# Designing a minibinder against YmcA

Our target is YmcA from Kurthia, a cell fate regulator of the YheA/YmcA/DUF963 family.

Target sequence: MSHTKEEVLAKARQIAQMMEETEEVEFFKRAEKQIDANGKVSEIIAQMKALQKQAVNLQHFGKKQALAEVEAKIEALESTLYAMPIVEEFQVVQQEVNELLQMVSQTIVQRVDETTK

The site spreads across several helices, mixing hydrophobic side chains with glutamines and charged residues. We approach it with a minibinder of 74 residues folded into three helices.

Starting design: QARRFLRTMLFLPWISDKSGGDDDDDVKEYVIRREMRKMAEEKGMSEEDAERIVRPARLYAAFARYLRRRRRRR

Predicted structure:
């Protein structure tokens, strides 16, 4: 018989807590703290978020020329942000956690399949 | 190319969540759609390939929110 919804959710929480104790997740937490403390990153992100909100409004009202101008500004900020070593390092750490999550998720699916008769 | 798109799709949701989650879902959708549009126009990524990449990034985003939520409660 397949597992109940509550049993599956309880198992998922258990796995999430176990993953939280891994070296990969500990490394992610430290990297996130470092990038959160970076004032230059925070300034660029704040500017990007303001421009993204403007872009959504301009798109909604069909202001195509103004939208293109805002999107050019967003692209310039993105280029600056993605060139920063601290951002590059953080993205690598994000990828490592994502890879661990995909491996764990695949293992869960395999174990569910094995209980089928 | 797909690797760069995946890195962006992992990073952009983190940007949206960084300031305590005060962004609207419309902004998050705009950001994701803009990146998909760029990949389709510049790199020739199919819609199916884009979705294959976005699905794992959504799982990561949920887990990252879980970790951030636990830190707020300590």
């Amino acid at each position: 018989m397949s597992h109940t919804k509550e049993e599956v959710l309880a198992k998922a929480r258990q796995i999430a807590q176990m993953m939280e104790e891994t070296e990969e997740v500990e490394f992610f937490k430290r990297a996130e703290k470092q990038i959160d403390a970076n004032g230059k990153v925070s300034e660029i992100i704040a500017q990007m978020k303001a421009l993204q909100k403007q872009a959504v409004n301009l798109q909604h009202f069909g202001k195509k020329q103004a939208l293109a101008e805002v999107e050019a500004k967003i692209e310039a900020l993105e280029s600056t942000l993605y060139a920063m070593p601290i951002v590059e390092e953080f993205q690598v750490v994000q990828q490592e956690v994502n890879e661990l999550l995909q491996m764990v998720s695949q293992t869960i699916v395999q174990r569910v399949d094995e209980t089928t008769k | 190319q797909a690797r760069r798109f995946l890195r962006t799709m992992l990073f952009l949701p983190w940007i949206s969540d960084k300031s305590g989650g005060d962004d609207d879902d419309d902004v998050k959708e705009y950001v994701i759609r803009r990146e998909m549009r760029k990949m389709a126009e510049e790199k020739g990524m199919s819609e199916e390939d884009a979705e294959r990449i976005v699905r794992p990034a959504r799982l990561y985003a949920a887990f990252a929110r879980y970790l951030r939520r636990r830190r707020r409660r300590r």

All the structures and outcomes we discuss are computed, so experiments might tell a different story. Each variant makes substitutions in the binder and is compared with its parent, the best design so far.

## R33L and L67R

Binder R33, in helix 2, has no lasting contact with the target, while L67, in helix 3, rests against target E20, V25 and F28. We make them leucine and arginine, respectively.

Predicted affinity falls sharply, and we keep the starting design. The complex cannot be modelled with confidence, so we have no new contacts to read. Forcing a charge against V25 and F28 is a plausible cause, though R33L may contribute.

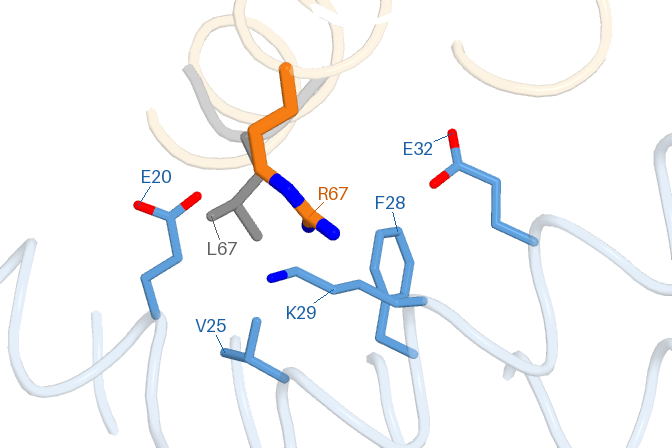
L67R near target E20, V25 and F28, with the old side chain gray, the new one orange and target residues blue. These views use one predicted model apiece and draw its polar contacts as dashes; only those that persist from model to model count as bonds in the text.

## F11L and F63K

In helix 1, F11 lies against target L81, Y82, V87 and F90. In helix 3, F63 meets target M19, V25, V97 and L101. They become leucine and lysine.

This pair lowers predicted affinity and is dropped. Again the binder's placement is uncertain. One hydrophobic patch gets a smaller partner and the other a charged one, and either could be costly.

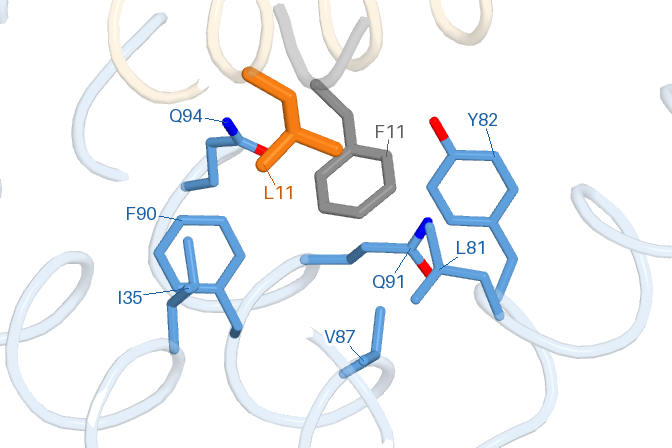
F11L beside target L81, Y82, V87 and F90.

## R7Q and T8R

Now we change two neighbors in helix 1. R7, which grazes target Q91, becomes glutamine, and T8, which grazes target Y82, becomes arginine.

Predicted affinity rises, making this the new parent. Q7 forms a hydrogen bond with target Q95, and R8 lies against Y82. Glutamines pair readily, and arginine reaches farther along an aromatic ring than threonine, so either substitution could be helping.

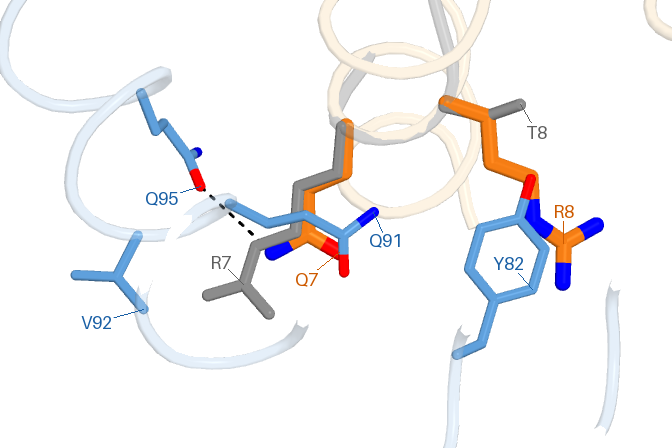
R7Q and T8R with target Y82, Q91 and Q95.

## L10N and R34L

L10 in helix 1 touches target Q94 and N98, with a backbone hydrogen bond to Q94. R34 in helix 2 forms salt bridges with target E75 and E78 and bonds to the backbone of E71. We substitute asparagine and leucine.

The parent stays, because predicted affinity falls. N10 keeps those contacts and adds a hydrogen bond to N98, but L34 only brushes E71. Losing a positive charge among glutamates probably matters, although we cannot separate the two effects.

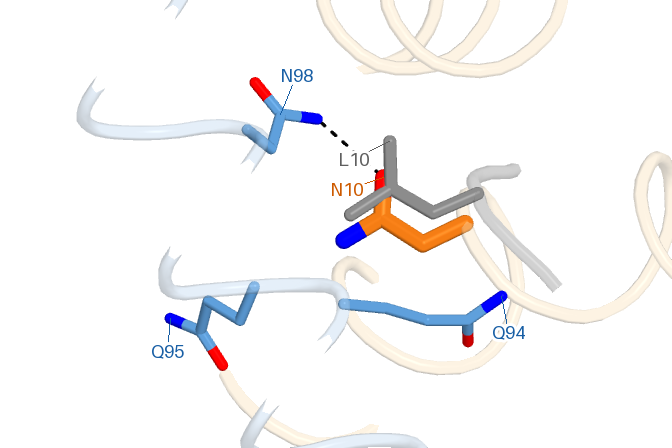
L10N near target Q94, Q95 and N98.

## Q7F and V27I

Next, phenylalanine replaces Q7, the partner of target Q95, and isoleucine replaces V27, which sits against target K53 from helix 2.

We see a drop in predicted affinity and keep neither. F7 reaches target Y82, F90, Q91 and Q94, and I27 adds target K49 and Q52. However, the Q95 hydrogen bond disappears, and binder F11 loses Q91 and Q94. The new ring may be competing with F11 for the same surface.

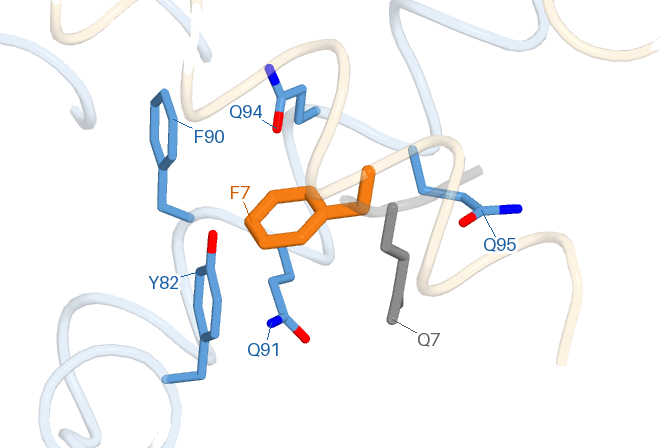
Q7F among target Y82, F90, Q91, Q94 and Q95.

## F63L

Here a single substitution puts leucine in place of F63, which currently contacts target A16, M19, V25, V97 and L101.

Predicted affinity hardly moves, and the parent keeps its phenylalanine. L63 still meets A16, M19 and L101 while giving up the valines. That suggests a sizable hydrophobic side chain can serve here without being aromatic.

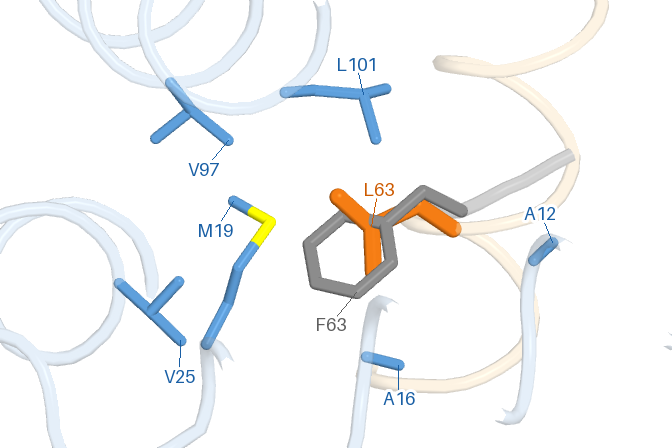
F63L with target A16, M19, V25, V97 and L101.

## A57G

A57, in helix 3, makes only glancing contact with target N98. Glycine removes its methyl group.

The result is essentially unchanged predicted affinity, so alanine stays. G57 skims N98 just as before, and contacts elsewhere are both gained and lost. The methyl apparently contributes little to the interface.

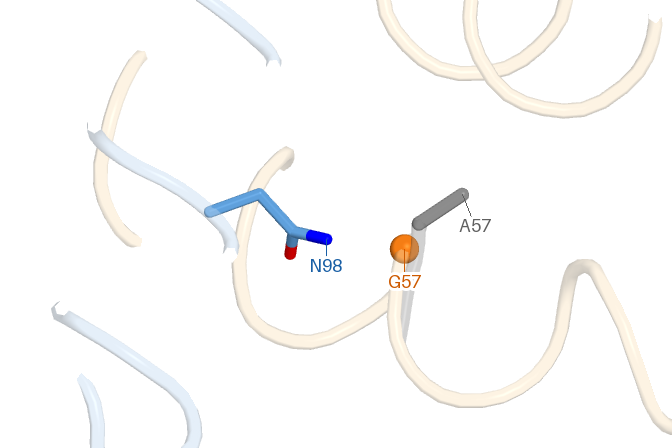
A57G next to target N98.

## Y66A

Farther along helix 3, Y66 leans on target A16 and E20. We cut it back to alanine.

Predicted affinity goes up, and Y66A joins the parent. A66 touches target R13. Elsewhere, binder L59 gains contact with target K11, and binder D25 forms a salt bridge with target K5. Removing the bulky ring may let the binder settle more comfortably against this helix.

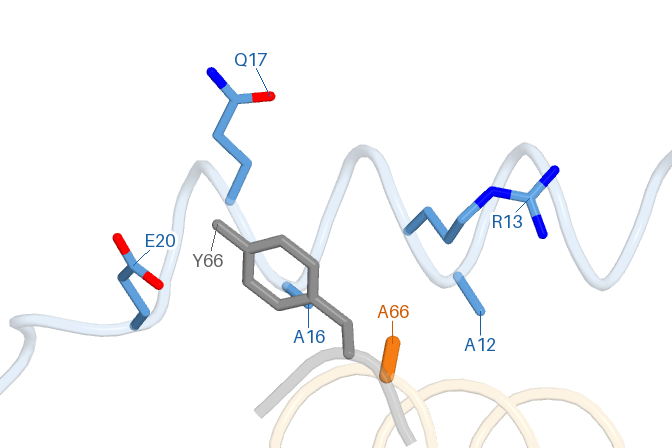
Y66A near target R13, A16 and E20.

## L10H and F63T

L10, against target Q94, Q95 and N98, becomes histidine. F63, now surrounded by target I15, A16, M19, V97 and L101, becomes threonine.

The fall in predicted affinity is steep, and we discard both. H10 hydrogen bonds to N98 but leaves Q95, and T63 makes no stable contact. Leucine was tolerated at 63, so threonine may be too short and polar for that patch, with histidine possibly adding to the cost.

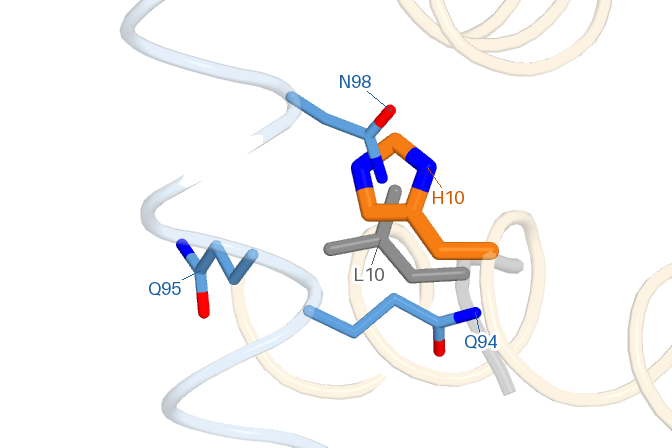
L10H beside target Q94, Q95 and N98.

## I15E and V27Y

Binder I15, in helix 1, nestles against target I45 and M48, while V27 touches target Q52 and K53. We try glutamate and tyrosine there.

Predicted affinity plunges, so the parent stands. E15 retains only I45, and Y27 trades K53 for target K49. A carboxylate is poorly suited to hydrophobic neighbors, which could explain the loss, but the bulky tyrosine may share the blame.

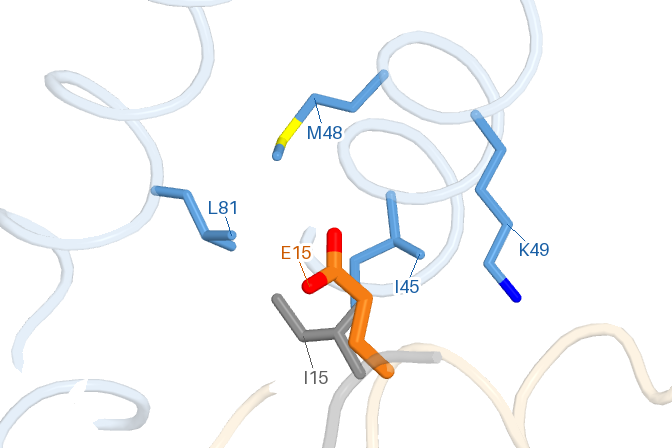
I15E with target I45, M48, K49 and L81.

## R34Q and L59F

Glutamine takes the place of R34, which engages target E71, E75 and E78. Phenylalanine replaces L59, which contacts target K11, A12 and L101 from helix 3.

Together they reduce predicted affinity and are set aside. F59 extends to target V8 and I15, while Q34 makes just a hydrogen bond to E71. As with leucine at 34, the salt bridges vanish, and the extra packing at 59 seems unable to compensate.

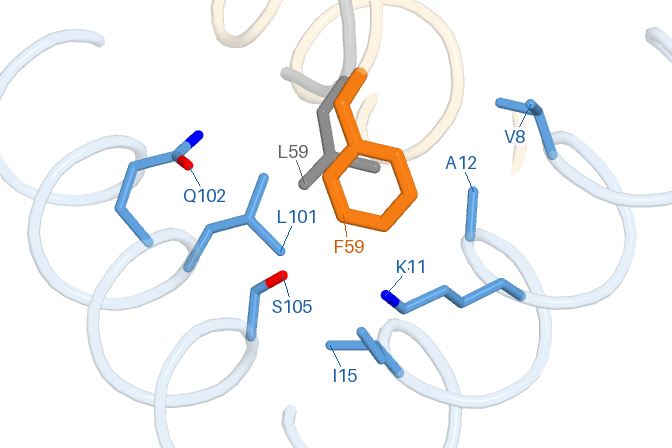
L59F among target V8, K11, A12, I15 and L101.

## R3H and R70Y

R3, early in helix 1, hydrogen bonds to target Q95. R70, late in helix 3, lies along target A16, Q17 and E20 and forms a salt bridge with E20. They become histidine and tyrosine.

Predicted affinity declines, and both arginines stay. H3 scarcely reaches Q95, and Y70 keeps A16 and Q17 but loses E20. Each gives up a polar interaction, so either might account for the result.

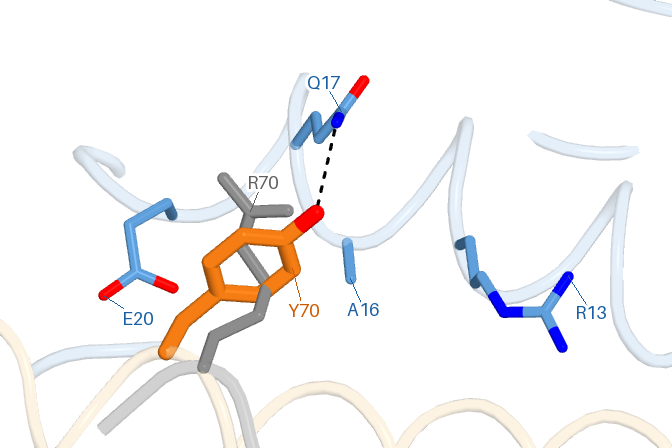
R70Y near target A16, Q17 and E20.

## R37L and Y60F

R37 in helix 2 makes a salt bridge with target E71, and Y60 in helix 3 sits against target F28, Q94, V97, N98 and L101. We swap in leucine and phenylalanine.

Predicted affinity holds about level, and we continue with the parent. L37 loses touch with the target, whereas F60 preserves the tyrosine's packing. Unless opposing effects cancel, both the salt bridge and the hydroxyl look dispensable.

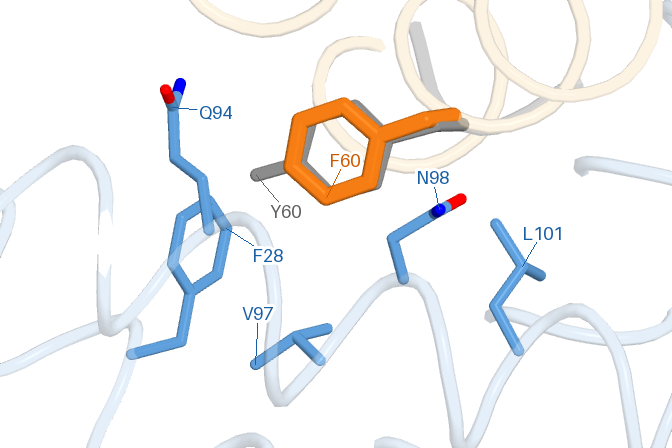
Y60F with target F28, Q94, V97, N98 and L101.

## L10E and R37L

We repeat R37L, again replacing the partner of target E71. This time we pair it with glutamate in place of L10, which lies on target Q94, Q95 and N98.

The variant has lower predicted affinity and goes no further. L37 again makes no lasting contact, and E10 leaves Q95 while hydrogen bonding to N98. Since R37L appeared tolerable before, L10E is the likelier cause. Leucine's nonpolar packing may be worth more than that added bond.

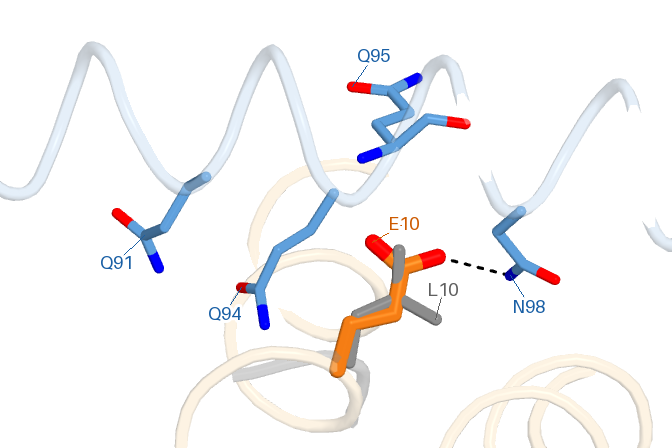
L10E beside target Q94, Q95 and N98.

## P56H and R70K

P56 in helix 3 shares a backbone hydrogen bond with target Q102, and R70 contacts target A16, Q17 and E20. Histidine and lysine take their places.

Here predicted affinity falls, leaving the parent in place. H56 keeps the bond and adds packing against Q102. K70 keeps the E20 salt bridge but loses arginine's packing. Charge alone may be insufficient at 70, though removing proline could also alter the helix.

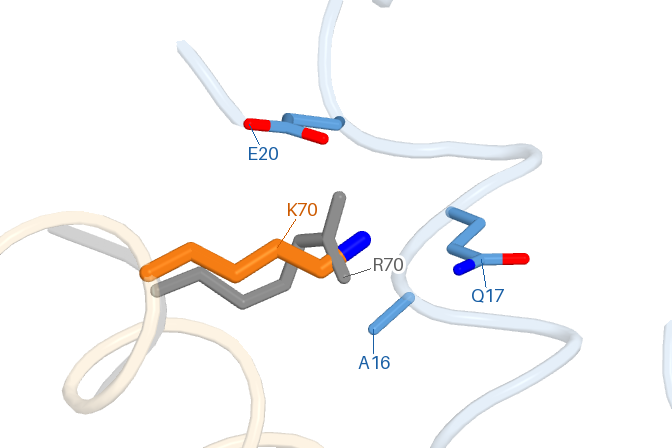
R70K near target A16, Q17 and E20.

## R8M and R70S

R8, resting on target Y82, becomes methionine. R70, with its packing along target A16 and Q17 and its salt bridge to E20, becomes serine.

A large drop in predicted affinity rules this pair out. M8 has no persistent partner, and S70 hardly reaches E20. Losing contacts in two separate helices at once may explain the size of the drop.

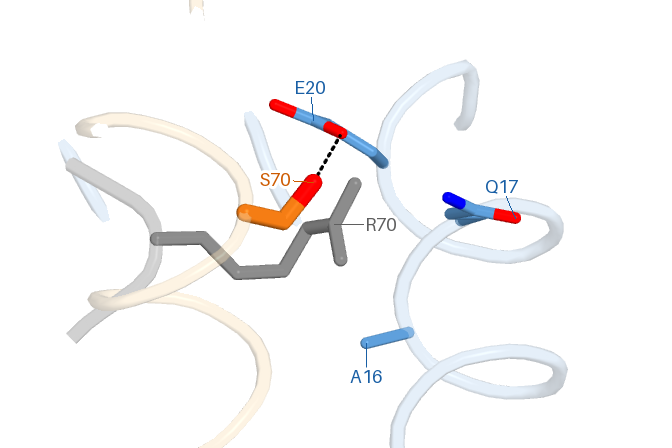
R70S with target A16, Q17 and E20.

## S16V and S19D

S16 in helix 1 lightly touches target K49 and Q52, and S19, in the following loop, lightly touches K49. We change them to valine and aspartate.

Up goes predicted affinity, and both pass into the parent. The new residues make the same faint contacts, so the contacts do not explain the gain. Aspartate could be attracted to the nearby lysine, but no salt bridge appears, and neither substitution is tested alone.

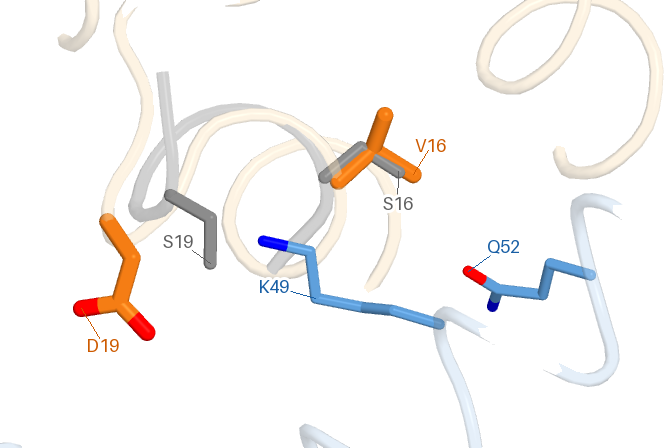
S16V and S19D near target K49 and Q52.

## L10F and F11Y

L10 contacts target Q94 and N98, with its backbone bonded to Q94. F11 spans target L81, Y82, V87, F90, Q91 and Q94. They become phenylalanine and tyrosine.

Predicted affinity falls a long way, and we retain the parent. F10 loses the backbone hydrogen bond, and Y11 loses L81 and V87. A hydroxyl may be unwelcome in that hydrophobic pocket, or the added bulk may displace helix 1.

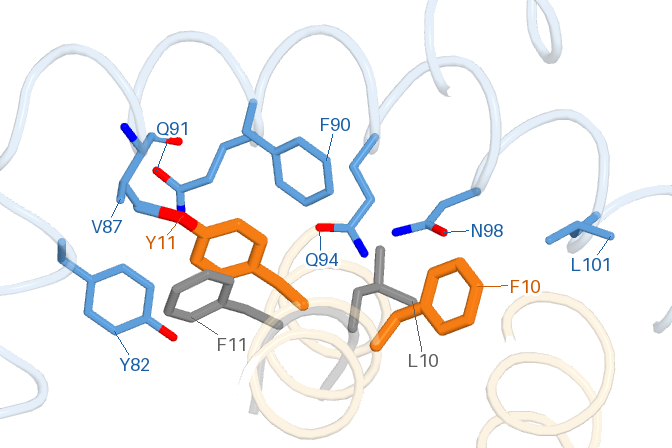
L10F and F11Y with target Y82, V87, F90, Q94 and N98.

## Y30W

Y30 in helix 2 covers target A55, V56 and E71 and hydrogen bonds to E71. We enlarge it to tryptophan.

There is no clear change in predicted affinity, so tyrosine stays. W30 keeps the packing, adds target I74 and hydrogen bonds to target Q59 instead. This surface seems to accommodate either ring.

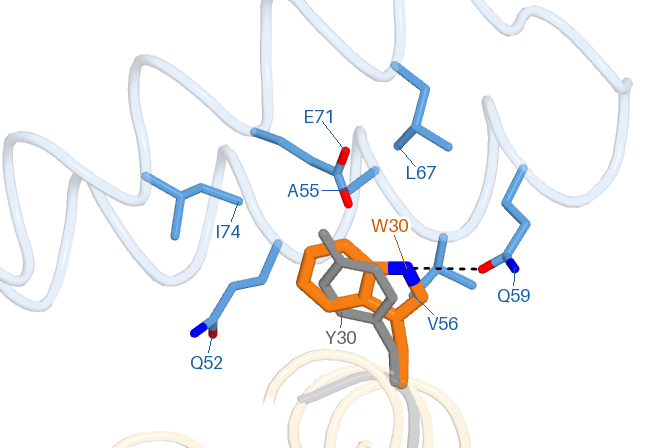
Y30W among target A55, V56, Q59, E71 and I74.

## What this target wants

The best design carries R7Q, T8R, S16V, S19D and Y66A. Its predicted affinity is far above the starting design's, and its interface is modelled with confidence.

Final design: QARRFLQRMLFLPWIVDKDGGDDDDDVKEYVIRREMRKMAEEKGMSEEDAERIVRPARLYAAFARALRRRRRRR

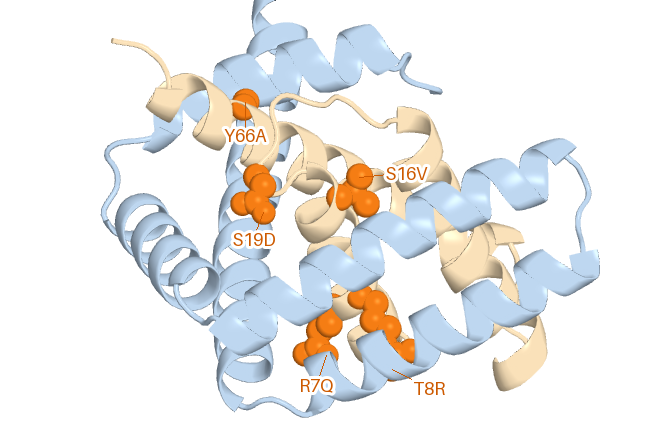
The final complex, with the target pale blue, the binder pale orange and side chains that differ from the start as orange spheres.

The predictions favor hydrophobic anchors in helices 1 and 3, though paired substitutions leave many individual contributions uncertain. In helix 1, they favor leucine at 10, phenylalanine at 11 facing target L81, V87 and F90, and isoleucine at 15 against target I45 and M48. Binder W14, never varied, also packs here. In helix 3, position 60 appears to accept tyrosine or phenylalanine, 63 takes phenylalanine or leucine, and leucine at 67 covers target V25 and F28. Position 66 does better with alanine than tyrosine. In helix 2, tyrosine or tryptophan serves at 30.

Around these anchors, the predictions favor arginine at 34 for target E75 and E78, at 70 for target E20, and at 8 against target Y82. They also favor glutamine at 7 together with that R8, and the pairing of V16 with D19.

What they discourage is placing charged or small polar side chains on the hydrophobic patches, removing those arginines, and adding bulk around binder F11. An extra contact or hydrogen bond does not by itself mean higher predicted affinity, so always ask what a substitution gives up to make it.